Substitutions in an antibody Fv against thioredoxin

The target was thioredoxin from Actinomycetes: MSNARDVTAETFDTEVLQSSKPVVVDFWADWCRPCLAFAPILDQLASDHSDKINLVKVDTEAEPQLAAKYGIMALPTLKVFVNGEVVNSLSGLRSKAALETELAGILS

The starting Fv, numbered sequentially along its heavy (H:) and light (L:) chains, was: VH: EVQLLESGGGLVQPGGSLRLSCAASGFTPNVYSDSWVRQAPGKGLEWVSAIFRRGGSTYYADSVKGRFTISRDNSKNTLYLQMNSLRDEDTAVYYCAKEYTYDGYFALGDWGQGTLVTVSS VL: DIQMTQSPSSLSASVGDRVTITCQASQDIYKFLNWYQQRPGKAPKLLIFEASKLHTGVPSRFSGSGSGTDFTFTISSLQPEDIATYYCQQLPGATLTFGQGTKLEIK

A model of the two together, with the target as the first chain:
């Protein structure tokens, strides 16, 4: 079960685009079993790096226009936002250690 | 222990309709989804449709989209499959199954005995 | 759509033999693969989930391994009650796809 805040089209600007911290956006869906397996990994990442990043999630079934806007072609997909711009896009299930390597630029 | 009992199968002409039911007894915590899986005579298993417990979204195999509708009545703990515009190739034993989470993974852990649908002139 | 290739389609073996069945996915499904047994005239039953974990009550002669695209199911010492058809099943997407099945017979 994910502890990340749910973000919708109505809250995306405030929670993601206007955030002062880097935001990791987890695009997921209920039918995506790898997405559900990824959630506790992402929760631990966000907890361990809470001074560096915010973690939010977007349900792509509830927010299809938002998923289309950011070109979500496969799930799970992480989009990393810094100062309102996408700076990284990671597709697929991976370990916390792999994430820490791939996101070292915002976690250090 | 969970027991699943399908009903509603039978003989029907092409173009006809049937509604299958799957009544569940027993306590079913952690059900992720409910599915219908069918098996034509002498053939393998074919997933047909699923309804997800969270959010109630539904998904269908391409072979049945637009003709079949899965639904669930939580107050009766019963899963349904409304089958319309039936074709000869829909002839099969139809199983209901419950998908559970197992330490963060997923499997169809409970199955009914199946109900036979025969589509024939 | 993810294609599953299960091999062999049928297999004949003697009691006590080691039996191996394989399942190959057309793309990475991590460990989201299950194995089911269907005895003649019966509903399928779960044997293995997460590629390698035995479901409660499943005898230890059954095992599974693999991740990614290549998966193996093994019966270490075949018993007469193991006459059945075995199916792999992938589940990372919205659809649940079964392999074509492997019909196991005793010589």
């Amino acid at each position: 079960m994910s502890n990340a805040r749910d973000v919708t089209a109505e809250t995306f600007d405030t929670e993601v685009l206007q955030s002062s911290k880097p935001v990791v956006v987890d695009f997921w869906a209920d039918w995506c079993r790898p997405c559900l397996a990824f959630a506790p990994i992402l929760d631990q990442l966000a907890s361990d790096h809470s001074d560096k990043i915010n973690l939010v999630k977007v349900d792509t079934e509830a927010e299809p226009q938002l998923a289309a806007k950011y070109g979500i072609m496969a799930l799970p997909t992480l989009k990393v936002f810094v100062n309102g711009e996408v700076v990284n896009s990671l597709s697929g299930l991976r370990s916390k250690a792999a994430l820490e390597t791939e996101l070292a630029g915002i976690l250090s | 222990e969970v027991q699943l009992l399908e009903s509603g199968g039978g003989l029907v002409q092409p173009g006809g309709s049937l509604r299958l039911s799957c009544a569940a007894s027993g306590f079913t915590p952690n059900v992720y989804s409910d599915s219908w899986v069918r098996q034509a005579p002498g053939k393998g298993l074919e997933w047909v449709s699923a309804i997800f417990r969270r959010g109630g979204s539904t998904y269908y195999a391409d072979s049945v989209k637009g003709r079949f509708t899965i639904s669930r009545d939580n107050s009766k703990n019963t899963l349904y499959l409304q089958m319309n515009s039936l074709r000869d190739e829909d002839t099969a034993v139809y199983y209901c199954a419950k998908e559970y989470t197992y330490d963060g993974y997923f499997a169809l852990g409970d199955w009914g005995q199946g109900t036979l649908v025969t589509v024939s002139s | 759509d993810i294609q599953m290739t299960q091999s062999p389609s049928s297999l004949s073996a003697s009691v006590g033999d080691r039996v191996t069945i394989t399942c190959q996915a057309s793309q990475d499904i991590y460990k989201f693969l299950n194995w089911y047994q269907q005895r003649p005239g019966k509903a399928p039953k779960l044997l293995i989930f997460e590629a390698s974990k035995l479901h409660t009550g499943v005898p230890s002669r059954f095992s599974g391994s693999g991740s990614g695209t290549d998966f193996t199911f093994t019966i270490s010492s075949l018993q007469p009650e193991d006459i059945a058809t075995y199916y792999c099943q992938q589940l990372p997407g919205a659809t649940l796809t079964f392999g074509q099945g492997t019909k196991l017979e005793i010589k």

All structures and effects on binding described here were computed rather than measured.

In the first trial, under H:Arg54Lys, H:Tyr59Leu, L:Leu91Met and L:Ala94Ser, predicted affinity hardly moved. H:Lys54 lost the arginine's salt bridge to target Asp30, and H:Leu59 lay against target Trp31 without the tyrosine's hydrogen bond. Both light-chain replacements kept their predecessors' contacts. New contacts elsewhere, including a hydrogen bond from H:Ser57 to target Asp30, may have offset the losses. The starting design remained the reference, the best design so far.

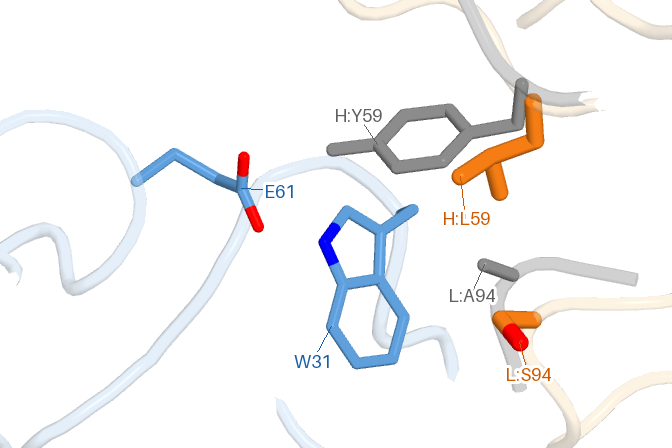
H:Tyr59Leu and L:Ala94Ser are shown near target Trp31 and Glu61, with old side chains gray, new ones orange and target residues blue. In every panel, a dashed line is a polar contact in that particular model; a bond that most other predictions lack is treated as absent in the text.

The second trial tested H:Tyr59Ile alone, and predicted binding stayed put, as did the reference. Isoleucine could not hydrogen-bond to target Trp31 but still rested against it, suggesting that nonpolar contact was enough in this setting.

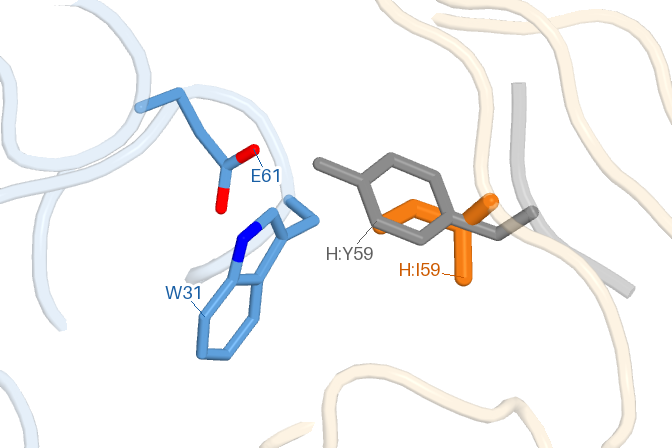
H:Tyr59Ile is shown with target Trp31 and Glu61.

The binder bearing H:Ser57Arg was predicted to stick to the target better than the reference. Serine had made no consistent contact, whereas arginine formed salt bridges with target Asp30 and Asp59 and lay against Glu61. Its length and positive charge probably suited this acidic patch. Nearby, H:Tyr59 switched its hydrogen bond from target Trp31 to Asp30. This variant became the reference.

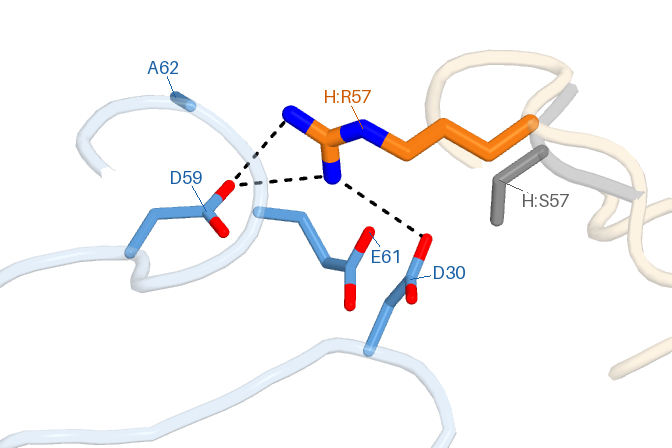
H:Ser57Arg is shown with target Asp30, Asp59, Glu61 and Ala62.

Together, H:Gly104Asn, H:Phe106Tyr, L:Leu91Tyr and L:Pro92Met amounted to a downgrade in predicted binding and were dropped. The new side chains largely kept the old partners, and L:Tyr91 made fuller contact with target Arg33, but L:Tyr30 lost its packing against target Pro34. Larger residues may have disturbed the light chain's fit, although no single substitution could be blamed.

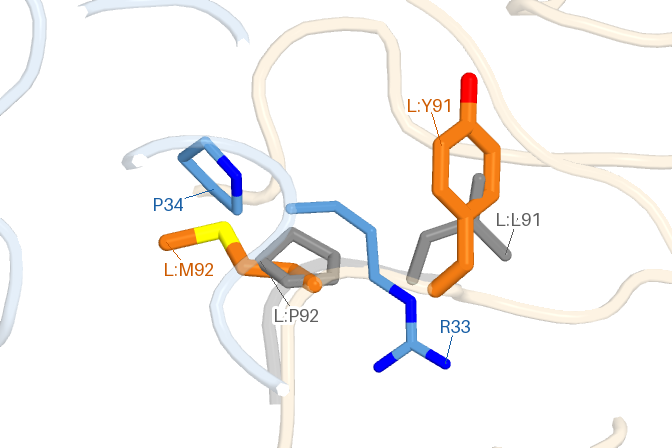
L:Pro92Met and L:Leu91Tyr are shown with target Arg33 and Pro34.

Swapping in H:Tyr32Leu, H:Arg57Tyr, H:Thr101Asp and L:Leu91Asn left a far weaker binder in the prediction, and the reference stood. The variant could not be placed reliably on the target, so its contacts were unknown. Removing the charge that had paired with target Asp30 and Asp59 was one plausible cause.

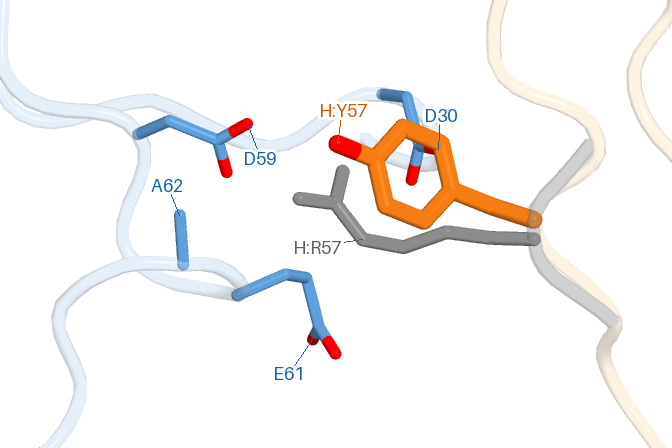
H:Arg57Tyr is overlaid on the reference pose beside target Asp30, Asp59, Glu61 and Ala62.

The combination of H:Arg57Val, H:Phe106Leu, L:Gly93Gln and L:Ala94Phe greatly hindered modelled binding and was discarded. The pose shifted, H:Val57 met target Trp31 in place of the acidic patch, and H:Tyr59 lost its hold on target Asp30, Trp31 and Glu61. L:Phe94 spread across target Trp31, Cys32 and Pro34, and H:Arg54 gained a salt bridge to target Asp30, but these additions apparently could not compensate.

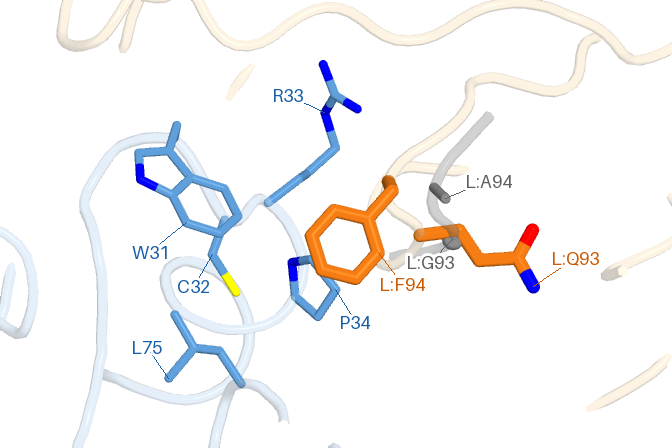
L:Ala94Phe and L:Gly93Gln are shown with target Trp31, Cys32, Arg33 and Pro34, with the old binder overlaid on the new pose.

Under L:Ala94Phe alone, predicted affinity moved downward, so alanine stayed. Both side chains contacted target Trp31, and the larger ring found no additional partner. The site may have favored a small residue, though the contacts showed no clear cause.

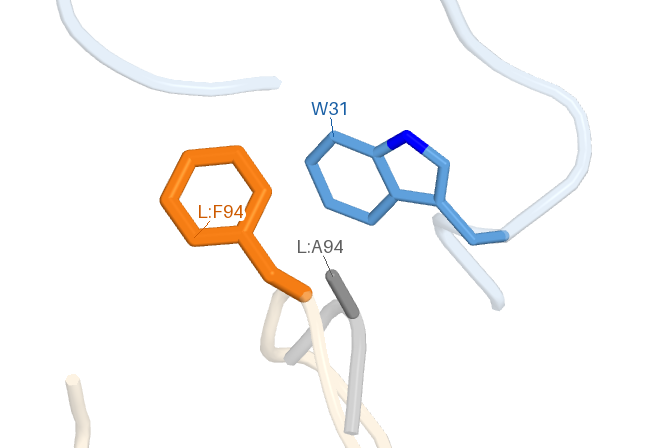
L:Ala94Phe is shown with target Trp31.

With L:Pro92Leu, computed binding went down, and the reference was kept. Leucine sat against target Pro34 as proline had, but L:Tyr30 lost its hydrogen bond to the backbone of target Leu93. The cost may therefore have arisen at a neighboring contact.

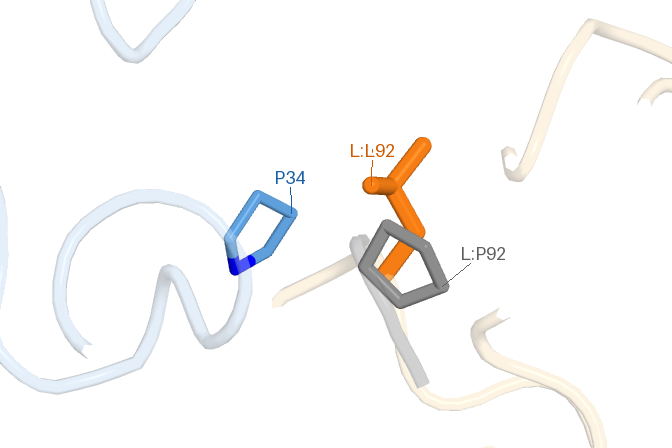
L:Pro92Leu is shown with target Pro34.

The binder bearing L:Phe32Val, L:Pro92Met, L:Gly93Tyr and L:Ala94Leu was predicted to hold the target less well than the reference and was set aside. L:Phe32 had covered target Arg33, Pro34 and Leu93, whereas the smaller valine only grazed Leu93. L:Met92 reached target Leu93, but L:Leu94 made little contact with target Trp31. Although every substitution was in the light chain, H:Arg57 lost its salt bridges, a sign that changes on one chain could unsettle the other.

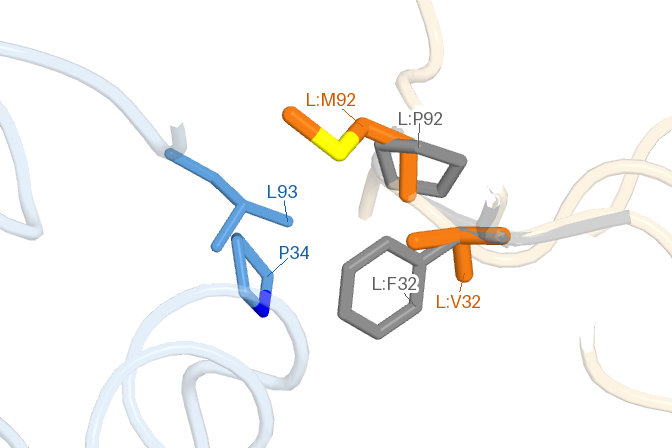
L:Pro92Met and L:Phe32Val are shown with target Pro34 and Leu93, with the old binder overlaid on the new pose.

H:Phe52His was a downgrade to predicted binding and was not kept. Phenylalanine had lain against target Asp30 and Trp31, while histidine retained only Trp31, and H:Tyr59 lost contact with target Glu61. The smaller, more polar ring probably covered this surface less well.

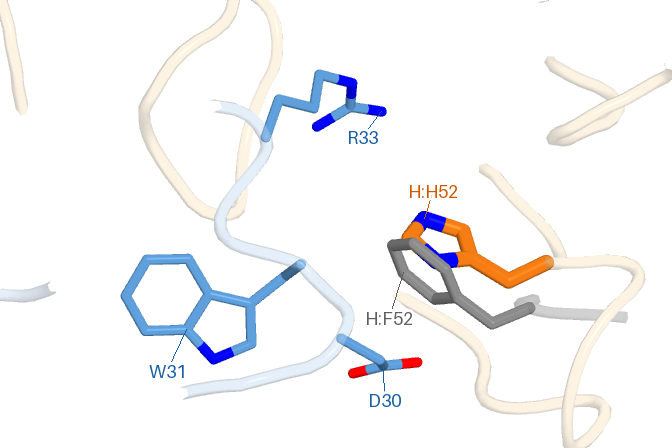
H:Phe52His is shown with target Asp30, Trp31 and Arg33.

Introducing H:Arg57Tyr, H:Glu99Trp, L:Tyr30Phe and L:Ala94Val left the Fv a much weaker predicted binder, and the reference was unchanged. No reliable pose emerged. The substitutions removed the charges that had paired with target Asp30, Asp59 and Arg33, along with the tyrosine hydroxyl that had probably bonded to the backbone of target Leu93. Any of these losses could have contributed.

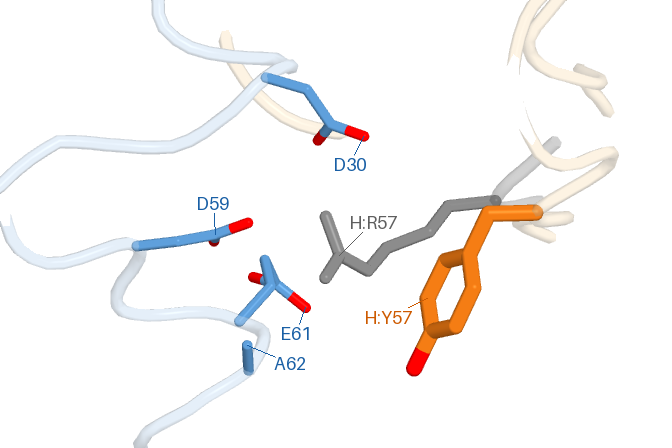
H:Arg57Tyr is superimposed on the reference pose with target Asp30, Asp59, Glu61 and Ala62.

For this binder, L:Pro92Lys helped predicted binding, and it joined H:Arg57 in the reference. Lysine contacted target Pro34 just as proline had, with no new salt bridge, so the contacts did not explain the gain. Since leucine had done worse here, simply removing proline was an unlikely explanation.

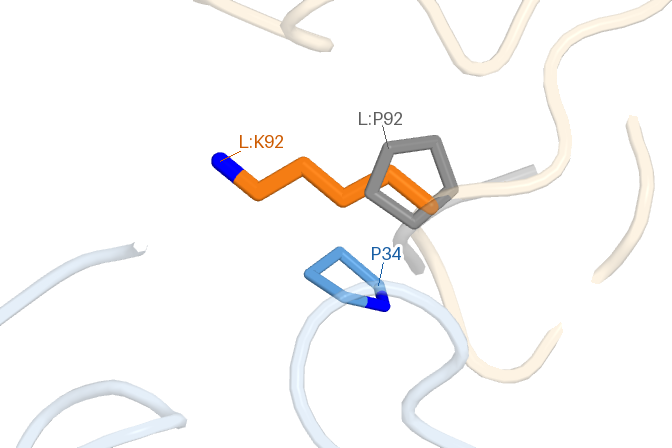
L:Pro92Lys is shown with target Pro34.

Under H:Gly104Asn, modelled affinity stayed about level, and the reference kept glycine. Asparagine settled against target Ala37, which glycine had only brushed, but the extra contact brought no evident benefit.

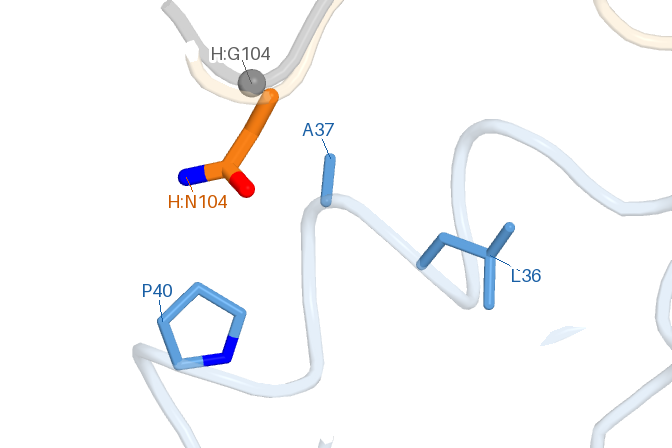
H:Gly104Asn is shown with target Leu36, Ala37 and Pro40.

The next trial combined H:Tyr32Leu, H:Gly104Asn, H:Leu108Met and L:Leu91Val, and predicted binding went up. All four entered the reference. H:Leu32 gave up the tyrosine's hydrogen bond to the backbone of target Asp30 but stayed against Arg33 and Leu36. H:Asn104 again met target Ala37, L:Val91 kept the contact with target Arg33, and H:Met108, like the leucine before it, had no consistent target partner. These contacts left the gain unexplained. H:Gly104Asn had been neutral alone, so the other substitutions, or the combination, were probably responsible.

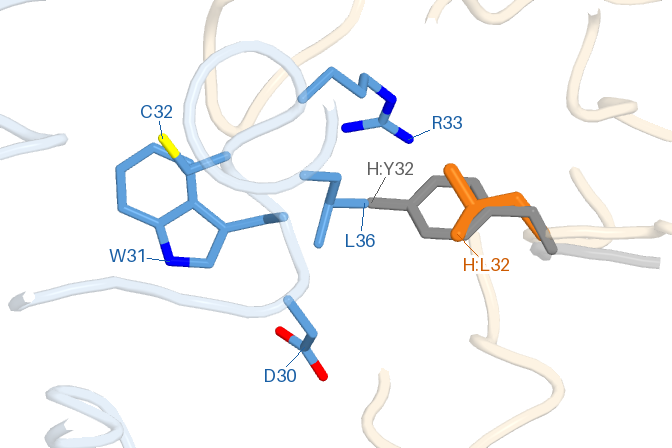
H:Tyr32Leu is shown with target Asp30, Trp31, Cys32, Arg33 and Leu36.

The binder bearing H:Arg54Leu was expected to stick about as well as the reference, which stayed in place. Arginine had rested on target Met1, while leucine merely skimmed target Asp30. Unlike H:Arg57, this arginine formed no salt bridge in the reference and seemed dispensable.

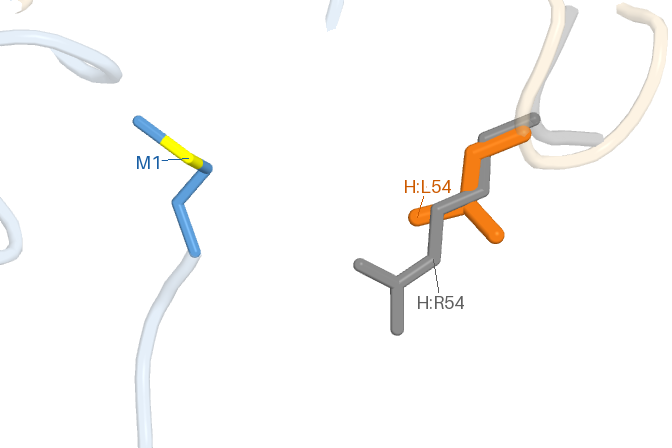
H:Arg54Leu is shown with target Met1.

H:Tyr59Gln counted as a downgrade to computed binding and was rejected. Tyrosine had hydrogen-bonded to target Asp30 and lain against both Asp30 and Trp31, whereas glutamine scarcely reached Trp31. H:Arg57 also traded its salt bridge with target Asp59 for one with Glu61. Given that isoleucine had been tolerated, albeit in the starting design, nonpolar contact with target Trp31 was probably what this position needed.

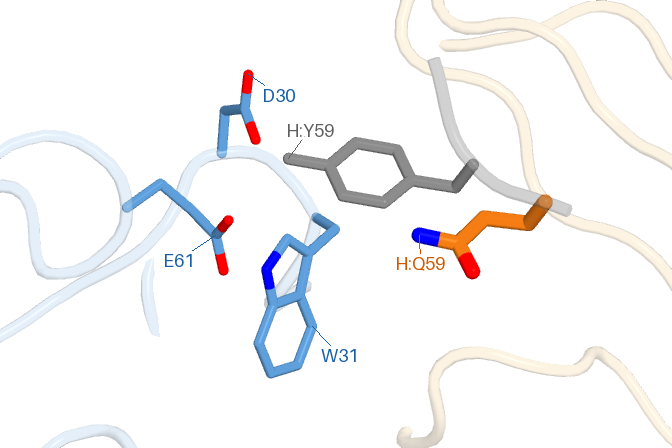
H:Tyr59Gln is shown with target Asp30, Trp31 and Glu61.

The best design carried H:Tyr32Leu, H:Ser57Arg, H:Gly104Asn, H:Leu108Met, L:Leu91Val and L:Pro92Lys, and was predicted to bind far better than the start, with a confidently modelled interface.

Its sequence was: VH: EVQLLESGGGLVQPGGSLRLSCAASGFTPNVLSDSWVRQAPGKGLEWVSAIFRRGGRTYYADSVKGRFTISRDNSKNTLYLQMNSLRDEDTAVYYCAKEYTYDNYFAMGDWGQGTLVTVSS VL: DIQMTQSPSSLSASVGDRVTITCQASQDIYKFLNWYQQRPGKAPKLLIFEASKLHTGVPSRFSGSGSGTDFTFTISSLQPEDIATYYCQQVKGATLTFGQGTKLEIK

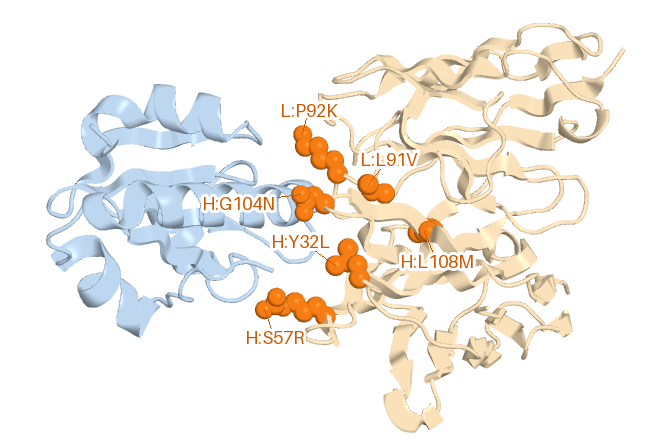
The whole final complex is shown with the target pale blue, the binder pale orange and side chains that differ from the start as orange spheres.

Overall, the predictions favored a binder that matched the target's charges and covered the nonpolar surface beside them. The clearest preference was for the long, positive H:Arg57 facing target Asp30 and Asp59. Every variant that replaced it fared far worse, though always with other substitutions present. The acidic H:Glu99 paired with target Arg33, which was also flanked by H:Leu32, H:Phe106 and L:Val91, while the aromatic L:Tyr30 and L:Phe32 covered target Pro34 and Leu93. None of these six binder positions was tested alone.

Around target Trp31, the predictions favored phenylalanine at H:52, a sizeable hydrophobic or aromatic residue at H:59 and a small one at L:94. Beside target Pro34 they preferred lysine at L:92, while H:54 tolerated change. They argued against histidine at H:52, glutamine at H:59, leucine at L:92 and phenylalanine at L:94, and against combinations that gained local packing while giving up the salt bridges of H:Arg57.